# Editing a minibinder against a Pseudomonas monooxygenase

The binder covered the edge of a β-sheet and the neighbouring helices of an antibiotic biosynthesis monooxygenase from an unclassified Pseudomonas. The 75-residue minibinder laid its fifth strand along that edge and its helix beside it. All structures and binding changes described here came from a computer model's assessment of predicted interfaces, and none was measured.

Target sequence: MVSHQIIVQLRSDQGIALAEALQETFKVLAAIPDCIGYGLCPDPQRANTWLIRGDWACARAMTEHFESAALQQLLGDLSALRPYCLTFGCESAISH

Starting binder: MTKIELAGKIYTRKDSGPDGTLYAKPSSGIQIFVDKDGNLTIEFLDEDNEEKAQEYLKEARREIMRIVLELKQAQ

In silico complex, binder last:
């Protein structure tokens, strides 16, 4: 299992608007066979900050998702909320 | 890494410290920060330029995670 994340920092408390904007795209992502989970939660340490996390069965499934139309749609949904900061990370599947 | 190319624009290294490296392009309204763990942050410096921010993400979104993978492999 490997994971990637997007940290979304908004200018105000727009958690409901964020969840509504991402709802349909999360349905598409969750239907992908190698997707273990794809969800949104608030960051408990920072105001107006949200964590999007995708968990994938393997590195190949995760890297294929990075090139997918579903990810493109997710990033488009995020841009509409005018975040002031986006942070992107993923696990390395190779450690040595 | 002295520069990052994203959506056809080149961001050059402006500052480096123990927590990461800042990349910038003059008058872009955007800064890119790469932390010590290879995470990439895009900061939009001009909140009044909503349309430009949306267009930037639209153009950049195919490249962002590829760059993140490259940054992780460089760790």
């Amino acid at each position: 299992m490997v994971s990637h994340q997007i940290i979304v920092q908004l200018r105000s408390d727009q958690g409901i608007a964020l969840a509504e904007a991402l709802q349909e795209t999360f349905k598409v992502l969750a239907a992908i066979p190698d997707c273990i989970g794809y969800g949104l939660c608030p960051d408990p340490q920072r105001a107006n900050t949200w964590l999007i996390r995708g968990d994938w069965a393997c590195a190949r499934a995760m890297t294929e998702h990075f090139e997918s139309a579903a990810l493109q749609q997710l990033l488009g949904d995020l841009s509409a909320l005018r975040p002031y900061c986006l942070t992107f990370g993923c696990e390395s599947a190779i450690s040595h | 890494m002295t520069k990052i190319e994203l959506a056809g624009k080149i961001y050059t290294r402006k500052d480096s410290g123990p927590d990461g490296t800042l990349y910038a392009k003059p008058s872009s309204g955007i800064q890119i920060f790469v932390d010590k763990d290879g995470n990439l942050t895009i900061e939009f410096l001009d909140e009044d330029n909503e349309e430009k921010a949306q267009e930037y993400l639209k153009e950049a979104r195919r490249e962002i995670m590829r760059i993140v993978l490259e940054l992780k492999q460089a760790q």

At the start, binder Leu40, Ile42 and Phe44 made backbone hydrogen bonds with target Phe88, Leu86 and Tyr84, respectively. The binder's helix ran from target Arg82, past Gln72, to Phe66 and Cys90. Each step applied edits to the parent, meaning the best binder up to that point.

## The helix and the loop around target Arg82

Step 1, L40I/D46F/L57H/R62S, lowered predicted affinity. Binder Leu57 had packed on target Ser79 and Leu86, whereas histidine kept Ser79 and met Arg82 and Pro83. Ser62 lost the arginine's hydrogen bond to target Gln72. Ile40 kept its strand pairing, and position 46 still only grazed the target. Weaker helix anchoring may explain the drop, though the edits were not separated. The parent stayed.

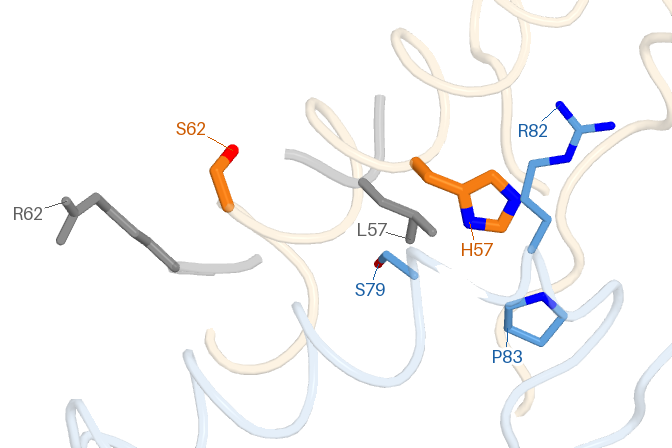
L57H and R62S near target Ser79, Arg82 and Pro83, with the old binder laid onto the new pose; old side chains are gray, new ones orange and target residues blue. The close-ups each come from a single predicted structure, whose polar contacts are dashed; the discussion ignores those that don't recur across predictions.

In step 2, E50F left predicted affinity about the same. Binder Glu50 had formed a salt bridge with target Arg82, and phenylalanine instead packed on Arg82 and Ala80. An aromatic ring can lie against an arginine side chain, which perhaps offset the lost charge pair. The edit was not kept.

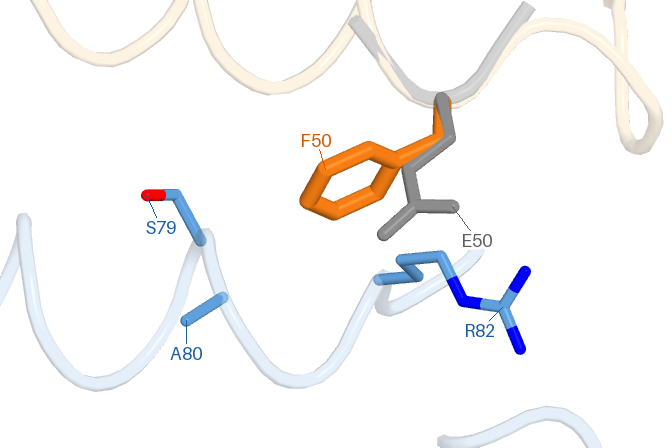
E50F beside target Ser79, Ala80 and Arg82.

Step 3 combined E43D/F44D/Q54E/R62F, with little change in predicted affinity. Binder Asp44 held the backbone bond to target Tyr84 but lost the ring's packing there. Binder Leu45 moved in on target Pro83 and Tyr84, possibly compensating. On the target, Asp43 gained Cys85 and Phe62 leaned on Gln72, while Glu54 loosened from Ser79. The parent was retained.

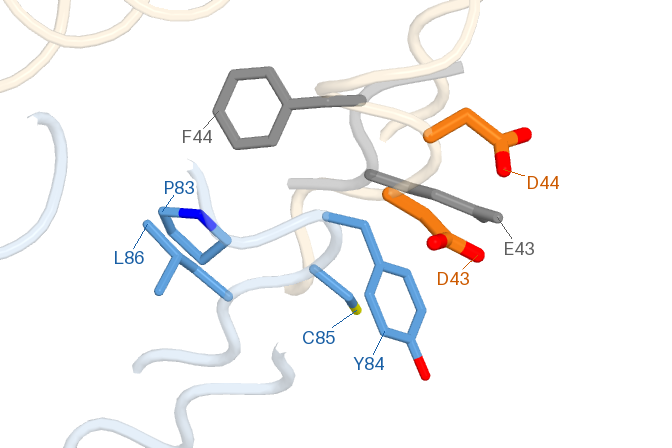
F44D and E43D along target Pro83, Tyr84, Cys85 and Leu86.

## The paired strands and their surroundings

Predicted affinity fell sharply in step 4, N39F/I42K/D46N/E50M. The model could not place this variant reliably, so there were no new contacts to read. Binder Ile42 had paired with target Leu86, and a charged lysine might be unwelcome in that nonpolar setting, but any of the four edits could have contributed. They were discarded.

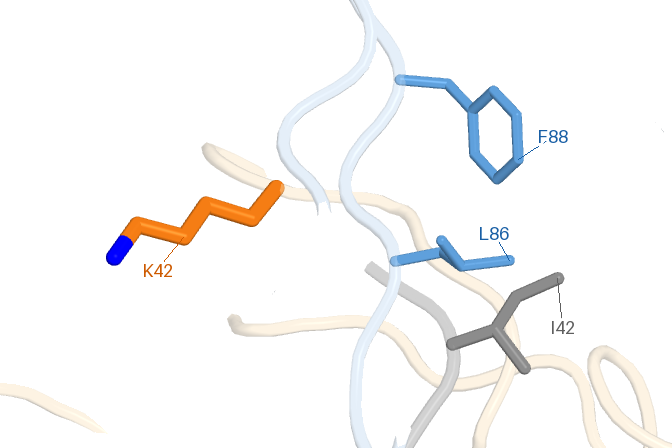
I42K near target Leu86 and Phe88, with the variant laid onto the parent's pose.

Step 5 made the single edit L40D, and predicted affinity was much lower. The backbone bond to target Phe88 survived, but binder Arg61 and Arg62 each lost a hydrogen bond to target Gln72. Aspartate is charged and a poor strand former, so it may have disturbed how the binder's strand supported its helix. Leu40 stayed.

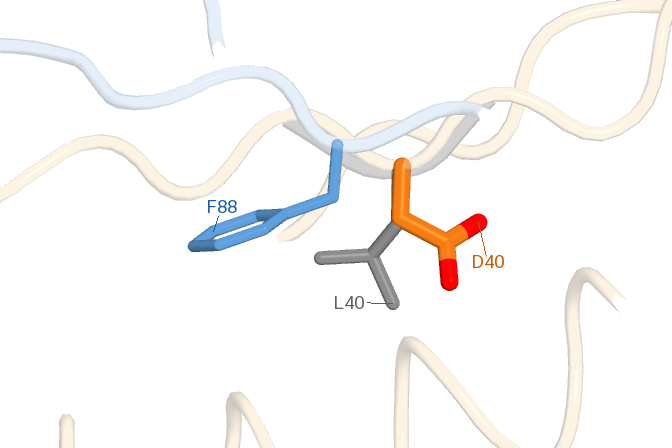
L40D opposite target Phe88.

With D46W/Q54R/R62N/M65H in step 6, predicted affinity dropped steeply, and again no dependable pose emerged. In the parent, binder Met65 had packed on target Phe66 and Phe88, Gln54 on target Ser79, and Arg62 had bonded to target Gln72. A polar histidine against two phenylalanines was one plausible cost among several. None of these edits was kept.

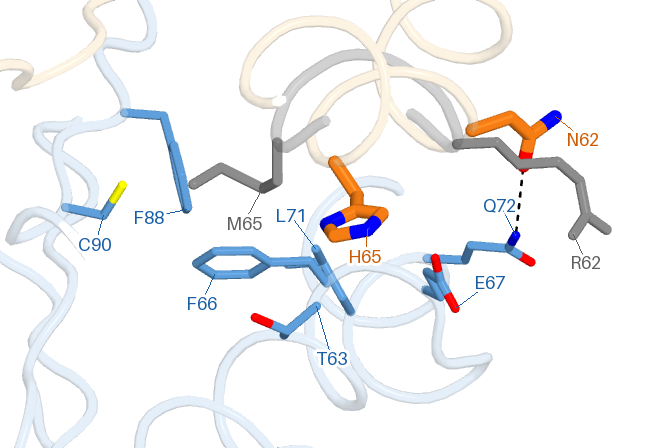
M65H and R62N with target Thr63, Phe66, Glu67, Leu71, Gln72, Phe88 and Cys90.

Step 7, I42R/F44G/E47Q/R62N, also gave far lower predicted affinity. The binder adopted a different pose, in which none of the edited residues held a lasting target contact. Positions 42 and 44 had paired with target Leu86 and Tyr84, and adding a charge at one and a flexible glycine at the other may have undone that pairing. The starting design remained the parent.

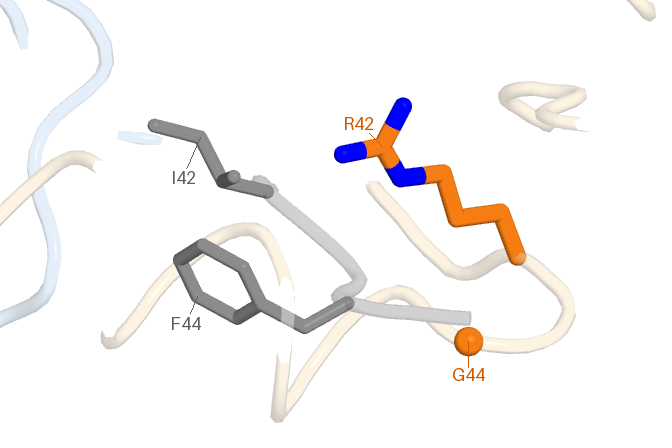
F44G and I42R, with the old binder laid onto the new pose and no target residue close enough to be drawn.

## The helix face from target Arg82 to Thr63

Step 8 introduced E50F/R61D/R66K/L69R and raised predicted affinity. Binder Phe50 packed on target Arg82 and Pro83 in place of the salt bridge. Arg69 hydrogen-bonded to target Thr63, where leucine had packed on Thr63 and Phe66. Asp61 merely rested on target Gln72, giving up the arginine's hydrogen bonds and its contact with Leu75. Position 66 had no persistent contact before or after.

Elsewhere, binder Gln54 and Leu57 lost their packing on the target, while binder Thr41 and Glu43 gained target Cys85 and the Phe44 backbone bonded to target Arg11. This suggested a shift toward closer contact along the strand. E50F alone had been neutral, and no single edit could be credited. All four were carried into the new parent.

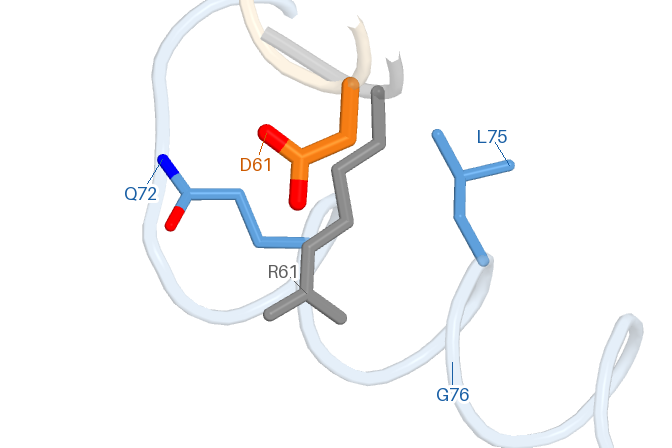
R61D beside target Gln72, Leu75 and Gly76.

Predicted affinity went down in step 9, F50D. Binder Asp50 restored a salt bridge with target Arg82 but lost Pro83. Binder Gln54 and Leu57 regained their earlier packing, while the hydrogen bonds to target Arg11 and Thr63 disappeared. Since glutamate had matched phenylalanine in the starting design, the cost may have reflected aspartate's shorter reach or the ring's role in this altered parent. Phe50 stayed.

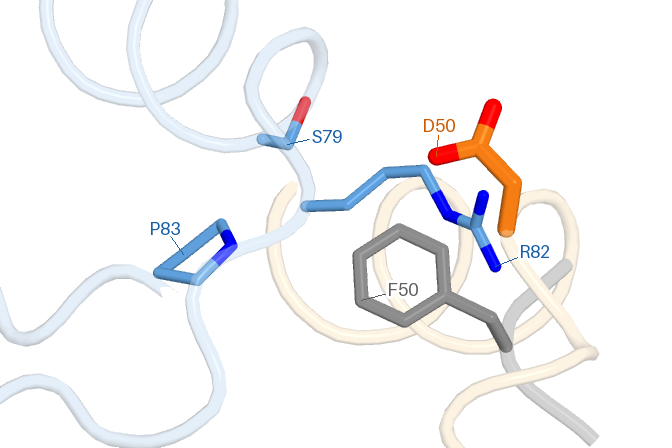
F50D beside target Ser79, Arg82 and Pro83.

Step 10, I42V/I64Q/R69Y/K72R, lowered predicted affinity greatly. Binder Tyr69 spread over target Met62, Thr63, Phe66 and Cys90 but lost the hydrogen bond to Thr63, and Arg72 bonded to the target's Cys90 backbone. Meanwhile, the smaller Val42 no longer reached target Phe88, and Gln64 put a polar amide against that ring. Poorer nonpolar cover of Phe88 may have outweighed the added contacts. The set was rejected.

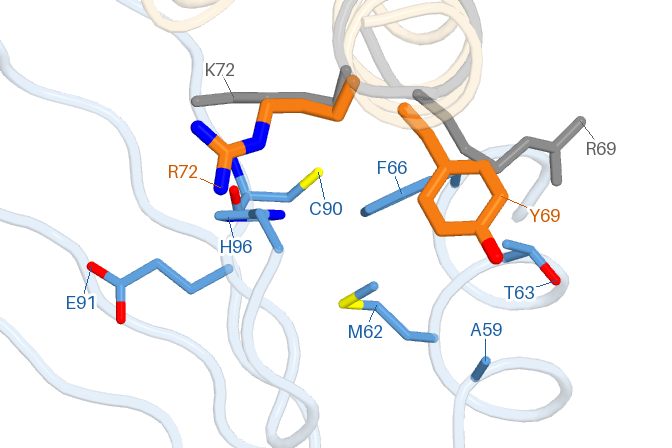
R69Y and K72R with target Ala59, Met62, Thr63, Phe66, Cys90, Glu91 and His96.

## Around target Phe66 and Phe88

In step 11, M65F alone gave higher predicted affinity. Binder Met65 had touched target Phe66 and Phe88, and phenylalanine kept both while also reaching His4, Ile6 and Leu71. The broad, rigid ring probably filled this largely hydrophobic pocket between sheet and helix more completely. The variant became the parent.

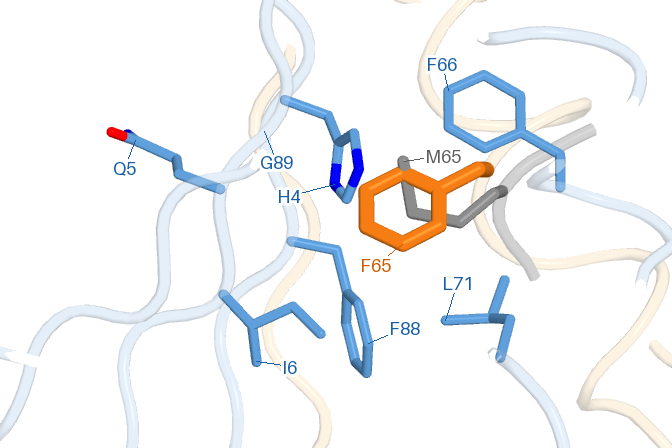
M65F among target His4, Gln5, Ile6, Phe66, Leu71, Phe88 and Gly89.

Step 12 brought L40V/F65L/K66T/R69E and a large fall in predicted affinity. Binder Leu65 kept target Phe66, Leu71 and Phe88 but fell short of His4 and Ile6. Thr66 lost the salt bridge that binder Lys66 had by then formed with target Glu67. Glu69 still bonded to target Thr63, and Val40 still paired with Phe88. A less full pocket and a lost charge pair were likely contributors, and the parent stood.

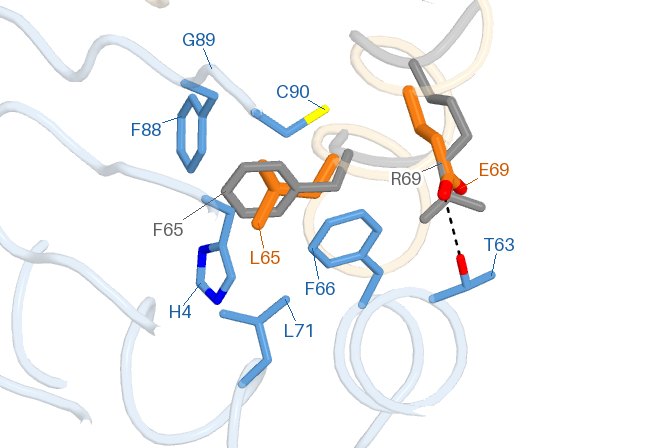
F65L and R69E with target His4, Thr63, Phe66, Leu71, Phe88, Gly89 and Cys90.

## Along the sheet edge and its rim

Predicted affinity hardly moved with E43I in step 13. Glutamate and isoleucine alike only brushed target Tyr84 and Cys85, suggesting that this binder side chain contributed little whether charged or nonpolar. Glu43 was retained.

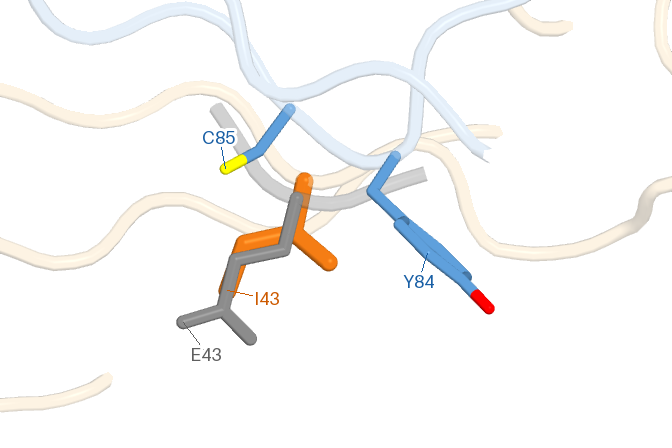
E43I next to target Tyr84 and Cys85.

Step 14, T41S, left predicted affinity essentially level. Binder Ser41 kept the hydrogen bond and packing with target Thr87 but, lacking threonine's methyl group, lost Cys85. That extra contact appeared dispensable. The parent kept Thr41.

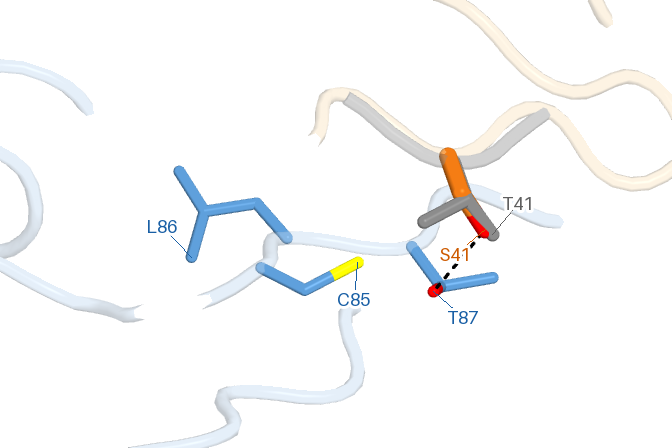
T41S across from target Cys85, Leu86 and Thr87.

For step 15, L40F/E43L/F44N/K66F, predicted affinity was far lower. Binder Phe44 had covered target Pro83 through Leu86 and bonded to Arg11, whereas asparagine kept only the Tyr84 backbone bond, and binder Leu45 moved in. The new phenylalanine at binder position 66 traded the salt bridge for packing on target Thr63, Phe66 and Glu67. Contacts at positions 40 and 43 were unchanged. Because step 3 had tolerated a polar residue at 44, the lost ring was not clearly to blame. The edits were dropped.

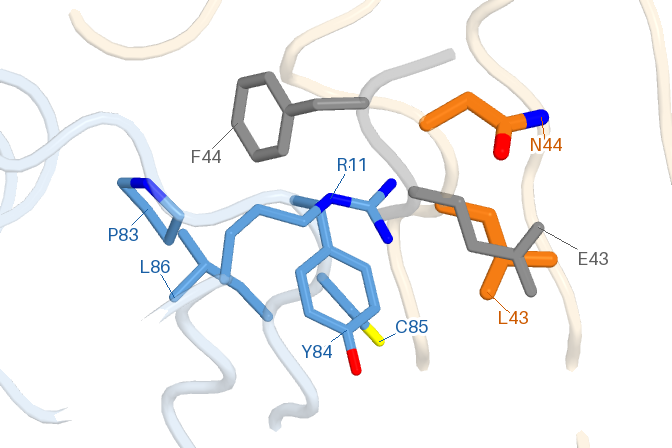
F44N and E43L with target Arg11, Pro83, Tyr84, Cys85 and Leu86.

V68T, in step 16, made no clear difference to predicted affinity. Binder Val68 had packed on target Phe88 and Gly89, and threonine kept Phe88 alone. Its similar branched shape probably made it an adequate substitute, but it was not adopted.

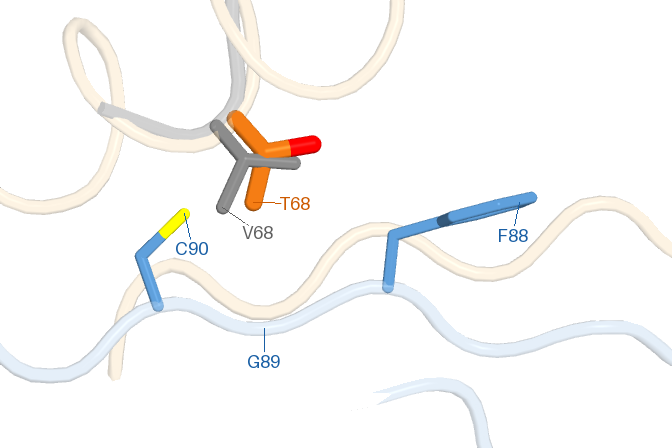
V68T against target Phe88, Gly89 and Cys90.

Step 17 tried F44Y, and predicted affinity held steady. Binder Tyr44 preserved the pairing with target Tyr84 and the packing on Pro83, Tyr84 and Leu86, while losing Cys85 and the bond to Arg11. Binder Glu47 gained a salt bridge with target Arg82. These changes seemed to balance, and Phe44 stayed.

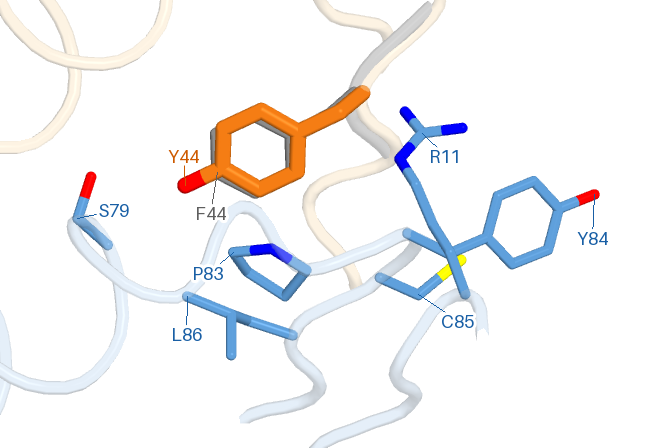
F44Y with target Arg11, Ser79, Pro83, Tyr84, Cys85 and Leu86.

In step 18, E47D produced about the same predicted affinity as the parent. Binder Glu47, in a loop, had only skimmed target Arg82, and the shorter aspartate made no sustained contact. There was apparently little to lose, and the edit was not kept.

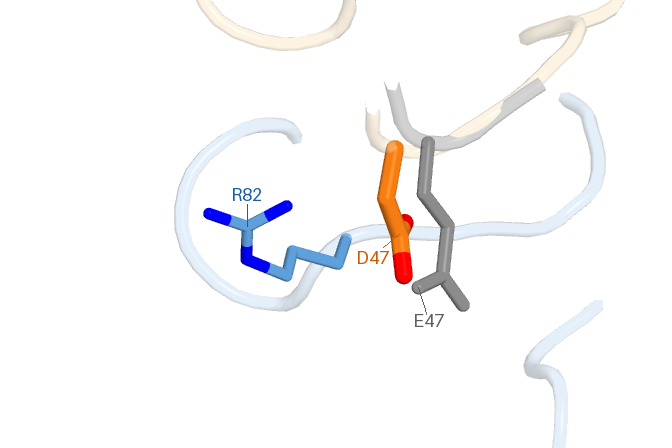
E47D near target Arg82.

## What this target wants from a binder

The best design overall came from step 11 and carried E50F/R61D/M65F/R66K/L69R. Its predicted affinity was higher than that of the starting binder, and its interface was modelled with confidence.

Final binder: MTKIELAGKIYTRKDSGPDGTLYAKPSSGIQIFVDKDGNLTIEFLDEDNFEKAQEYLKEADREIFKIVRELKQAQ

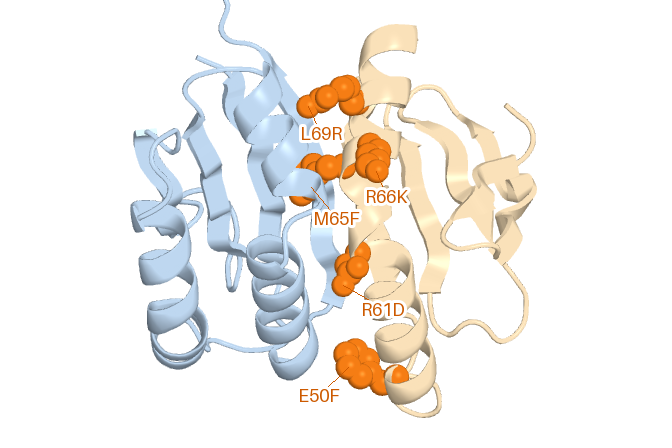
The whole final complex, with the target pale blue, the binder pale orange and side chains that differ from the start as orange spheres.

The predictions favored a binder strand paired through positions 40, 42 and 44 with target Phe88, Leu86 and Tyr84. Leucine suited 40, isoleucine 42 and either phenylalanine or tyrosine 44, while threonine or serine at 41 supplied a hydroxyl for target Thr87. The clearest single gain came from phenylalanine at binder position 65, in the pocket formed by target His4, Ile6, Phe66, Leu71 and Phe88. Binder Ile64 and Val68 completed the cover of Phe88.

Toward the ends of the helix, the predictions favored binder Phe50 against target Arg82 and Pro83, Lys66 opposite target Glu67, and Arg69 bonded to target Thr63. The last two, like Asp61, were never tested alone. Binder positions 43, 47 and 68 tolerated the single replacements tried.

The predictions argued directly against aspartate at binder position 40 and, in the improved background, at 50. More tentatively, since the evidence came from combined edits, they disfavored charge at 42, glycine at 44, a polar residue at 64, and histidine or leucine in place of the phenylalanine ring at 65.